The target is a Clp R domain-containing protein from Streptomyces.

Target sequence: MRELEPQAVRLLNLAQEVCRVRHGRVVAPQDLVFAYVVRQLTPPDESPGYAAQDSASPEHVLLGPEIHAVLTLETDEPVVLGELVDLAAAHCKELIGYLGIE

Starting nanobody, numbered sequentially along the chain: QVQLVESGGGLVQPGGSLRLSCAASGITGPVAQSGWYRQAPGKQRELVARSGLLSPPEYADSVKGRFTISRDNDKSTVYLQMNSLKPEDTAVYYCNIRSLDPDGTTLYQSWGQGTQVTVSS

All structures and binding effects here come from computation, not experiment.

Problem: Gly52, in the binder's CDR2, only grazes target Asp86. What happens on changing Gly52 to Glu?

Solution: The mutant is predicted to bind much more weakly, with no reliable pose. Glutamate probably brings unwelcome bulk and negative charge near the acidic Asp86.

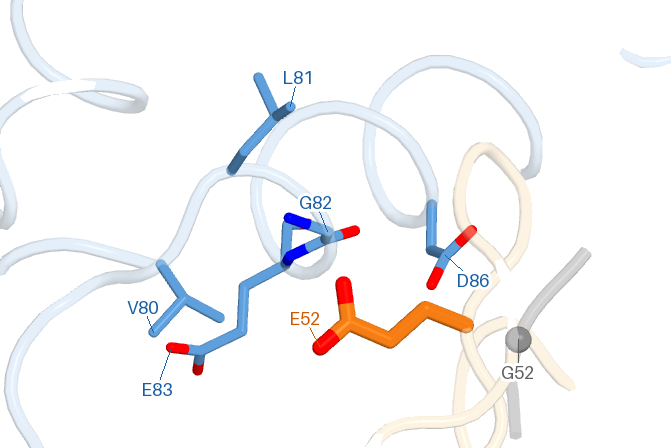
Gly52 to Glu, laid onto the starting pose near target Glu83 and Asp86, with the old side chain gray, the new one orange and target residues blue. These views use one predicted model apiece and draw its polar contacts as dashes; the text counts only contacts that most of the models share.

Problem: Binder Leu54 rests on target Val85 and Ala89, and Leu100, in CDR3, on target Ala90 and His91. What about Leu54 to Ile with Leu100 to Ile?

Solution: Predicted binding is about the same, so neither change is kept. Both isoleucines preserve those contacts, and Ile54 adds target Tyr36 and Ile101. These patches seem to accept either hydrophobic shape.

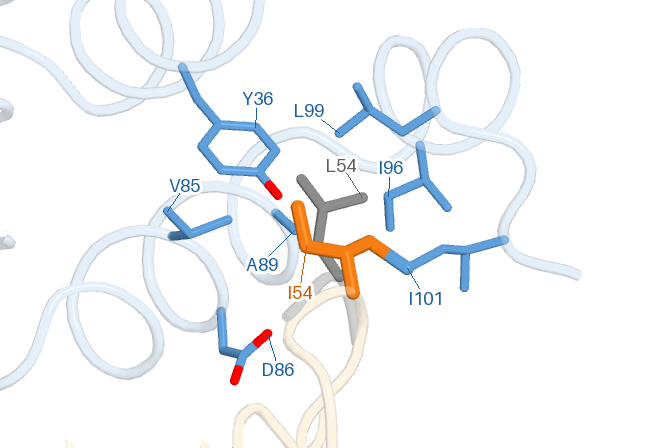
Leu54 to Ile beside target Tyr36, Val85, Ala89 and Ile101.

Problem: Binder Gly52 skims target Asp86, to which Leu54 makes a backbone hydrogen bond. How does Gly52 to Pro with Leu54 to Ile fare?

Solution: Much weaker binding is predicted, and no convincing pose emerges. Since Ile54 was tolerated earlier, proline is the likelier cause. Position 52 may need glycine's small size or flexibility.

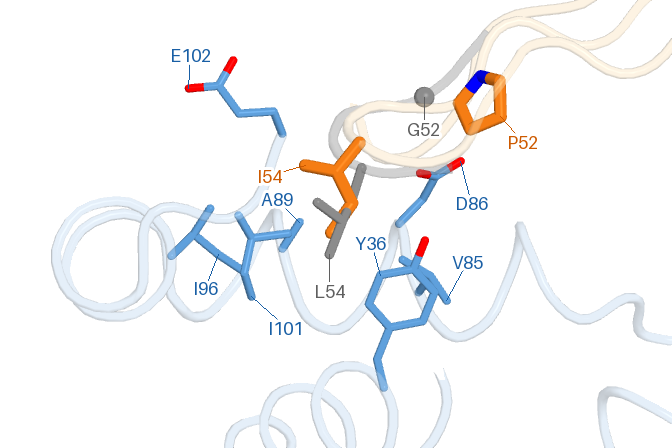
Gly52 to Pro and Leu54 to Ile near target Val85, Asp86 and Ala89.

Problem: Binder Leu53 lies against target Ala89 and Ala90, and Leu107 covers target Ala69, Val70 and Leu87. What follows from Leu53 to Tyr with Leu107 to Gly?

Solution: This mutant is predicted to bind more weakly. Tyr53 keeps its contacts and adds target Lys93, but Gly107 hardly reaches the target. Lost hydrophobic packing is a plausible cause, though the changes are not separated.

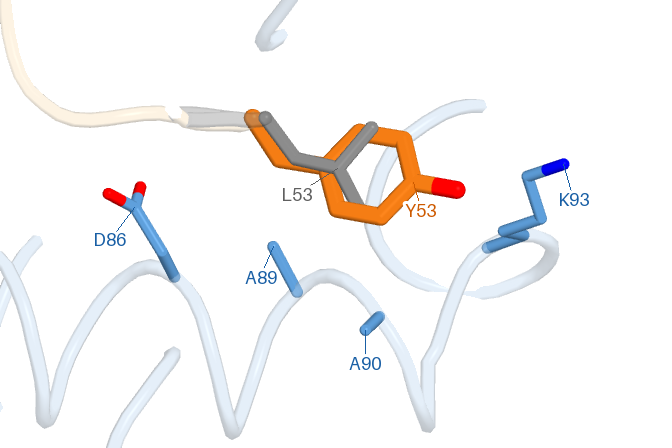
Leu53 to Tyr beside target Ala89, Ala90 and Lys93.

Problem: Binder Ser55 touches target Gly82 and hydrogen-bonds to Asp86, while Leu107 covers its hydrophobic patch. What if we combine Ser55 to Gln with Leu107 to Gly?

Solution: The prediction is much weaker binding, without a dependable pose. Disturbing two separate contact areas may be too much, but each change's share is unknown.

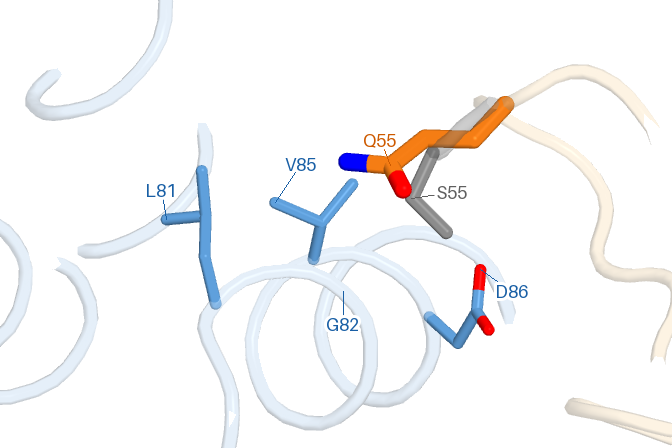
Ser55 to Gln near target Gly82 and Asp86.

Problem: Gln33, in the binder's CDR1, lies against target Glu83 and hydrogen-bonds to Asp86. Binder Asp101 makes no lasting contact. What do Gln33 to Arg and Asp101 to Asn do?

Solution: The mutant is predicted to bind more tightly and becomes the working design. Arg33 forms a salt bridge with Asp86, while Asn101 stays clear of the target. A positive charge beside two acids is the likely benefit, although removing the binder's aspartate could also help.

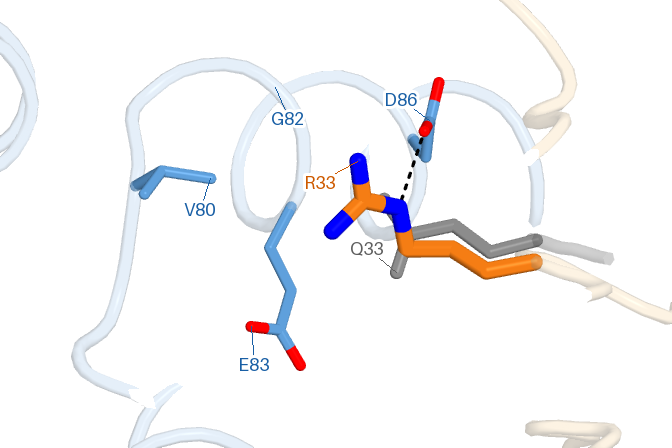
Gln33 to Arg beside target Glu83 and Asp86.

Problem: Binder Arg98 forms salt bridges with target Glu77 and Glu83, though it sits near the like-charged target Arg2. Binder Leu107 now contacts target Ala69, Val70 and Leu73. How about Arg98 to Tyr with Leu107 to Phe?

Solution: Predicted binding is weaker. Tyr98 loses both bridges, Phe107 shifts to target Leu87, Ala90 and His91, and binder Tyr37 and Arg50 let go of Glu77. The broken polar network probably matters, though either change could contribute.

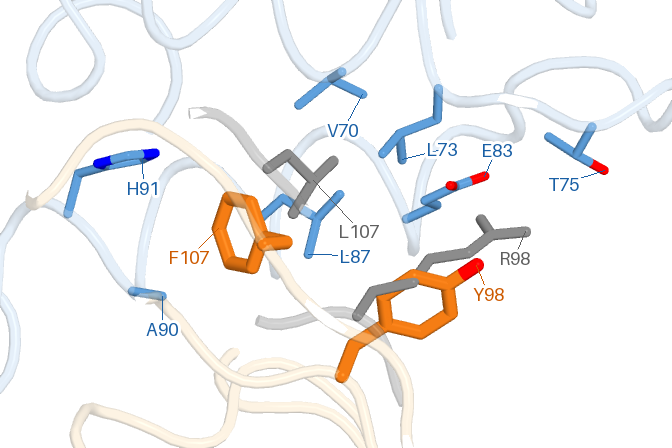
Arg98 to Tyr and Leu107 to Phe near target Leu73, Glu83, Leu87 and His91.

Problem: Pro57, in the binder's CDR2, has no persistent target contact. What is the effect of Pro57 to Ile?

Solution: The mutant is predicted to bind more weakly. Ile57 makes no lasting contact either, and small shifts elsewhere offer little explanation. Proline may help hold the loop's shape.

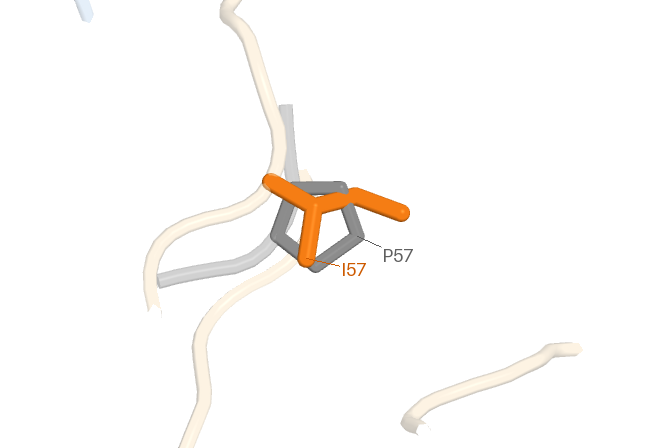
Pro57 to Ile, with no target residue close enough to draw.

Problem: Binder Leu53 sits on target Ala89 and Ala90. In the working design, Leu54 touches target Tyr36, Val85, Ala89, Ile101 and Glu102. What comes of Leu53 to Met with Leu54 to Tyr?

Solution: Weaker binding is predicted. Met53 keeps leucine's contacts. Tyr54 gains target Ile96 and a hydrogen bond to the Ile101 backbone, but loses Tyr36 and Ala89. The ring may fit less well than a branched aliphatic chain, though methionine could share the cost.

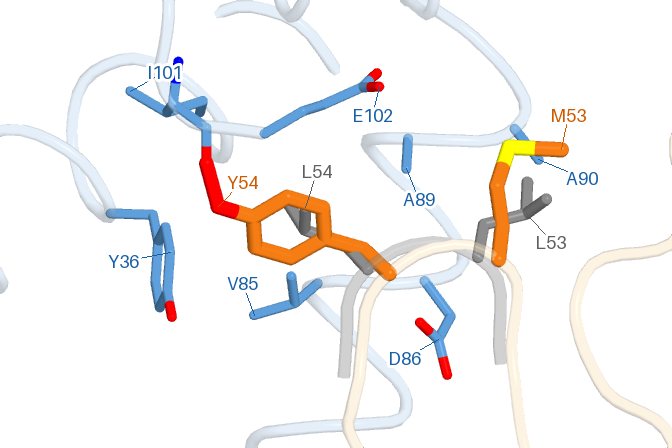
Leu53 to Met and Leu54 to Tyr near target Val85, Ala89 and Ile101.

Problem: Binder Ala32 lightly brushes target Asp86, Leu87 and Ala90, and Ser55 hydrogen-bonds to Asp86. What about Ala32 to Thr with Ser55 to Lys?

Solution: Predicted binding barely moves, and the working design stays. Thr32 still only brushes the target, while Lys55 gives up the bonds to Asp86. Serine's bonds thus appear dispensable here, perhaps because lysine's charge suits the acidic surroundings.

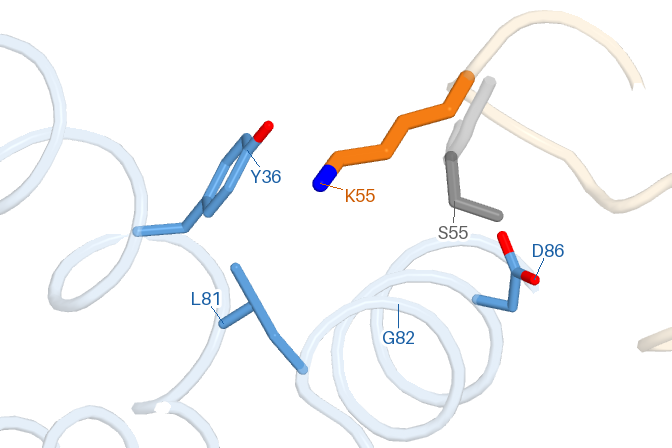
Ser55 to Lys near target Tyr36, Leu81 and Asp86.

Problem: Thr105, in the binder's CDR3, just reaches target Pro65 and Ala69. How does Thr105 to Ile fare?

Solution: It is predicted to bind more weakly. Ile105 packs against Pro65, and binder Arg33 gains a hydrogen bond to the target Gly82 backbone, so the contacts do not explain the loss.

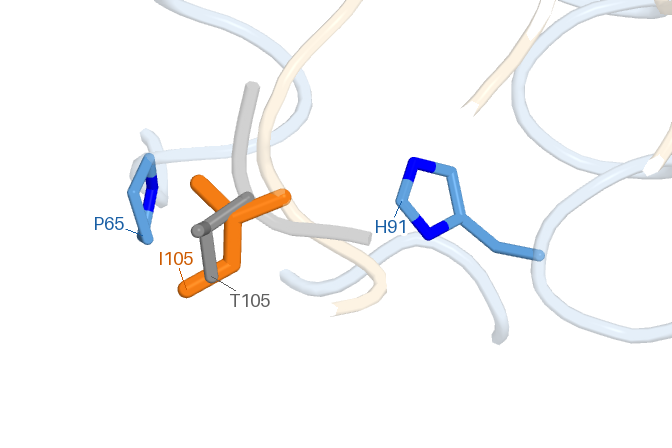
Thr105 to Ile near target Pro65 and His91.

Problem: Binder Ser55 bonds to target Asp86, and Leu107 lies on target Ala69, Val70 and Leu73. What happens with Ser55 to Met and Leu107 to Lys?

Solution: The mutant has no trustworthy pose and is predicted to bind much more weakly. A charge on that hydrophobic patch is a likely problem, but Met55 cannot be ruled out.

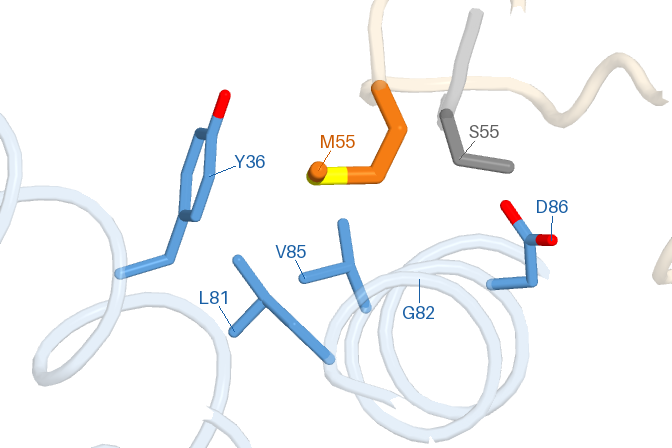
Ser55 to Met near target Gly82, Val85 and Asp86.

Problem: Binder Gly104 makes a backbone hydrogen bond to target His91. What does Gly104 to Trp do?

Solution: Predicted binding is far weaker, and the pose becomes uncertain. Tryptophan may crowd this close approach or disfavor a backbone turn that glycine adopts easily.

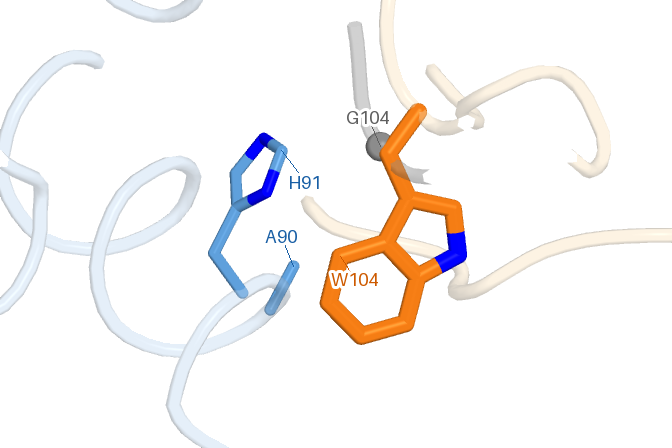
Gly104 to Trp near target Ala90 and His91.

Problem: Binder Arg33 lies against target Glu83 and forms a salt bridge with Asp86. What follows from Arg33 to Leu?

Solution: Much weaker binding is predicted. Leu33 still touches both acids, but the bridge is gone, and binder Leu54 loses target Ile101 and Glu102. Packing alone seems insufficient where the acids need a polar partner.

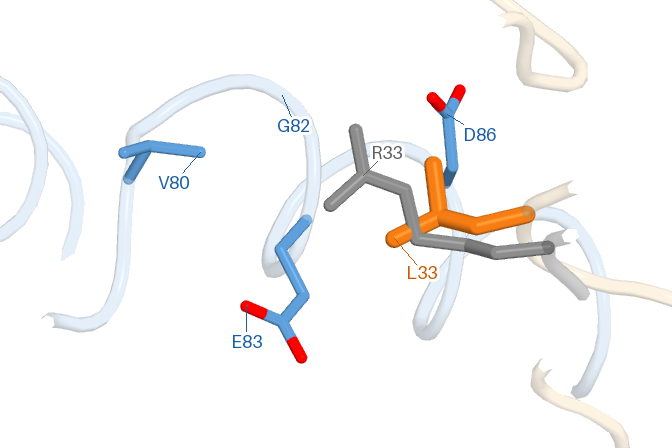
Arg33 to Leu beside target Glu83 and Asp86.

Problem: Binder Arg33 and Ser55 both bond to target Asp86. What if we pair Arg33 to Lys with Ser55 to Gly?

Solution: This mutant is predicted to bind much more weakly, with no reliable pose. Lysine keeps the charge but may not reproduce arginine's bonding geometry. Gly55 may also loosen the loop, so the cause remains open.

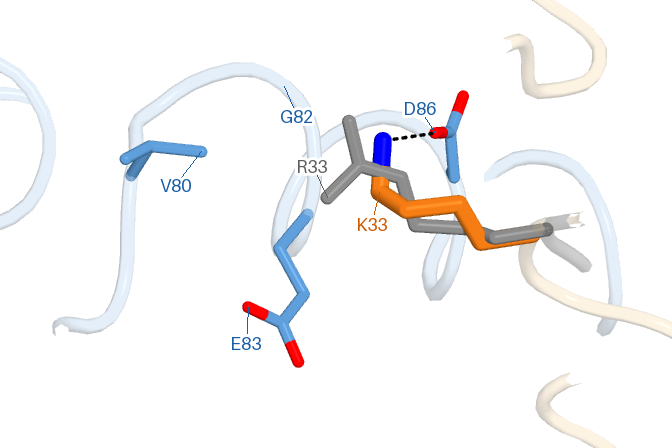
Arg33 to Lys near target Glu83 and Asp86.

Problem: Binder Ala32 makes only glancing contact with target Asp86, Leu87 and Ala90. What is the effect of Ala32 to Ile?

Solution: The mutant is predicted to bind more tightly and becomes the working design. Ile32 packs against Asp86 and Leu87, binder Arg33 gains a hydrogen bond to the target Gly82 backbone, and binder Thr105 settles on target Pro65. Isoleucine probably fills space that alanine and threonine leave open.

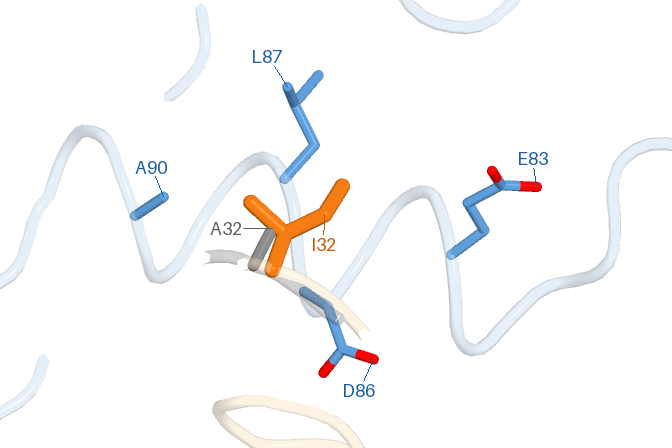
Ala32 to Ile beside target Asp86, Leu87 and Ala90.

The best design carries Ala32 to Ile, Gln33 to Arg and Asp101 to Asn. It has a confidently modelled interface and is predicted to bind much more tightly than the starting nanobody.

Final sequence: QVQLVESGGGLVQPGGSLRLSCAASGITGPVIRSGWYRQAPGKQRELVARSGLLSPPEYADSVKGRFTISRDNDKSTVYLQMNSLKPEDTAVYYCNIRSLNPDGTTLYQSWGQGTQVTVSS

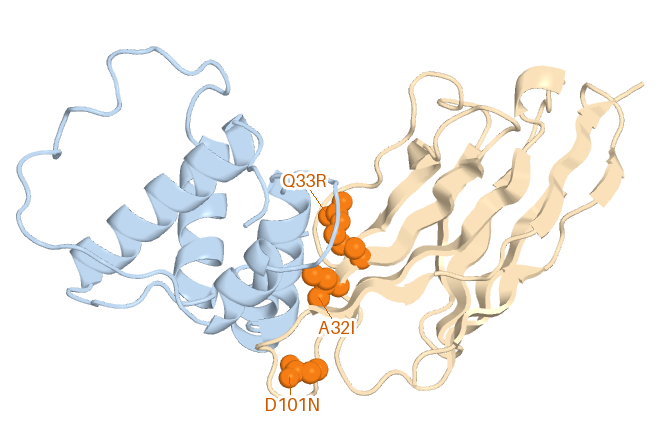
The final complex, with the target pale blue, the binder pale orange and the changed side chains as orange spheres.

The predictions favor a binder that meets this target's acids with positive or hydrogen-bonding partners. Target Asp86 is central, engaging binder Arg33, Ser55 and the backbone of residues 53 and 54. Binder Arg98 bridges target Glu77 and Glu83, with Tyr37 also bonding to Glu77.

Around this polar core, the predictions favor aliphatic side chains: binder Ile32 on target Leu87, Leu53 and Leu54 around Ala89, Leu100 at His91, and Leu107 on Ala69, Val70 and Leu73. Isoleucine appears acceptable at binder positions 54 and 100.

They also favor keeping binder Gly52, Pro57, Gly104 and Thr105. They disfavor an acid at binder position 52, a purely hydrophobic residue at 33 and, on evidence from paired changes only, giving up Arg98 or Leu107.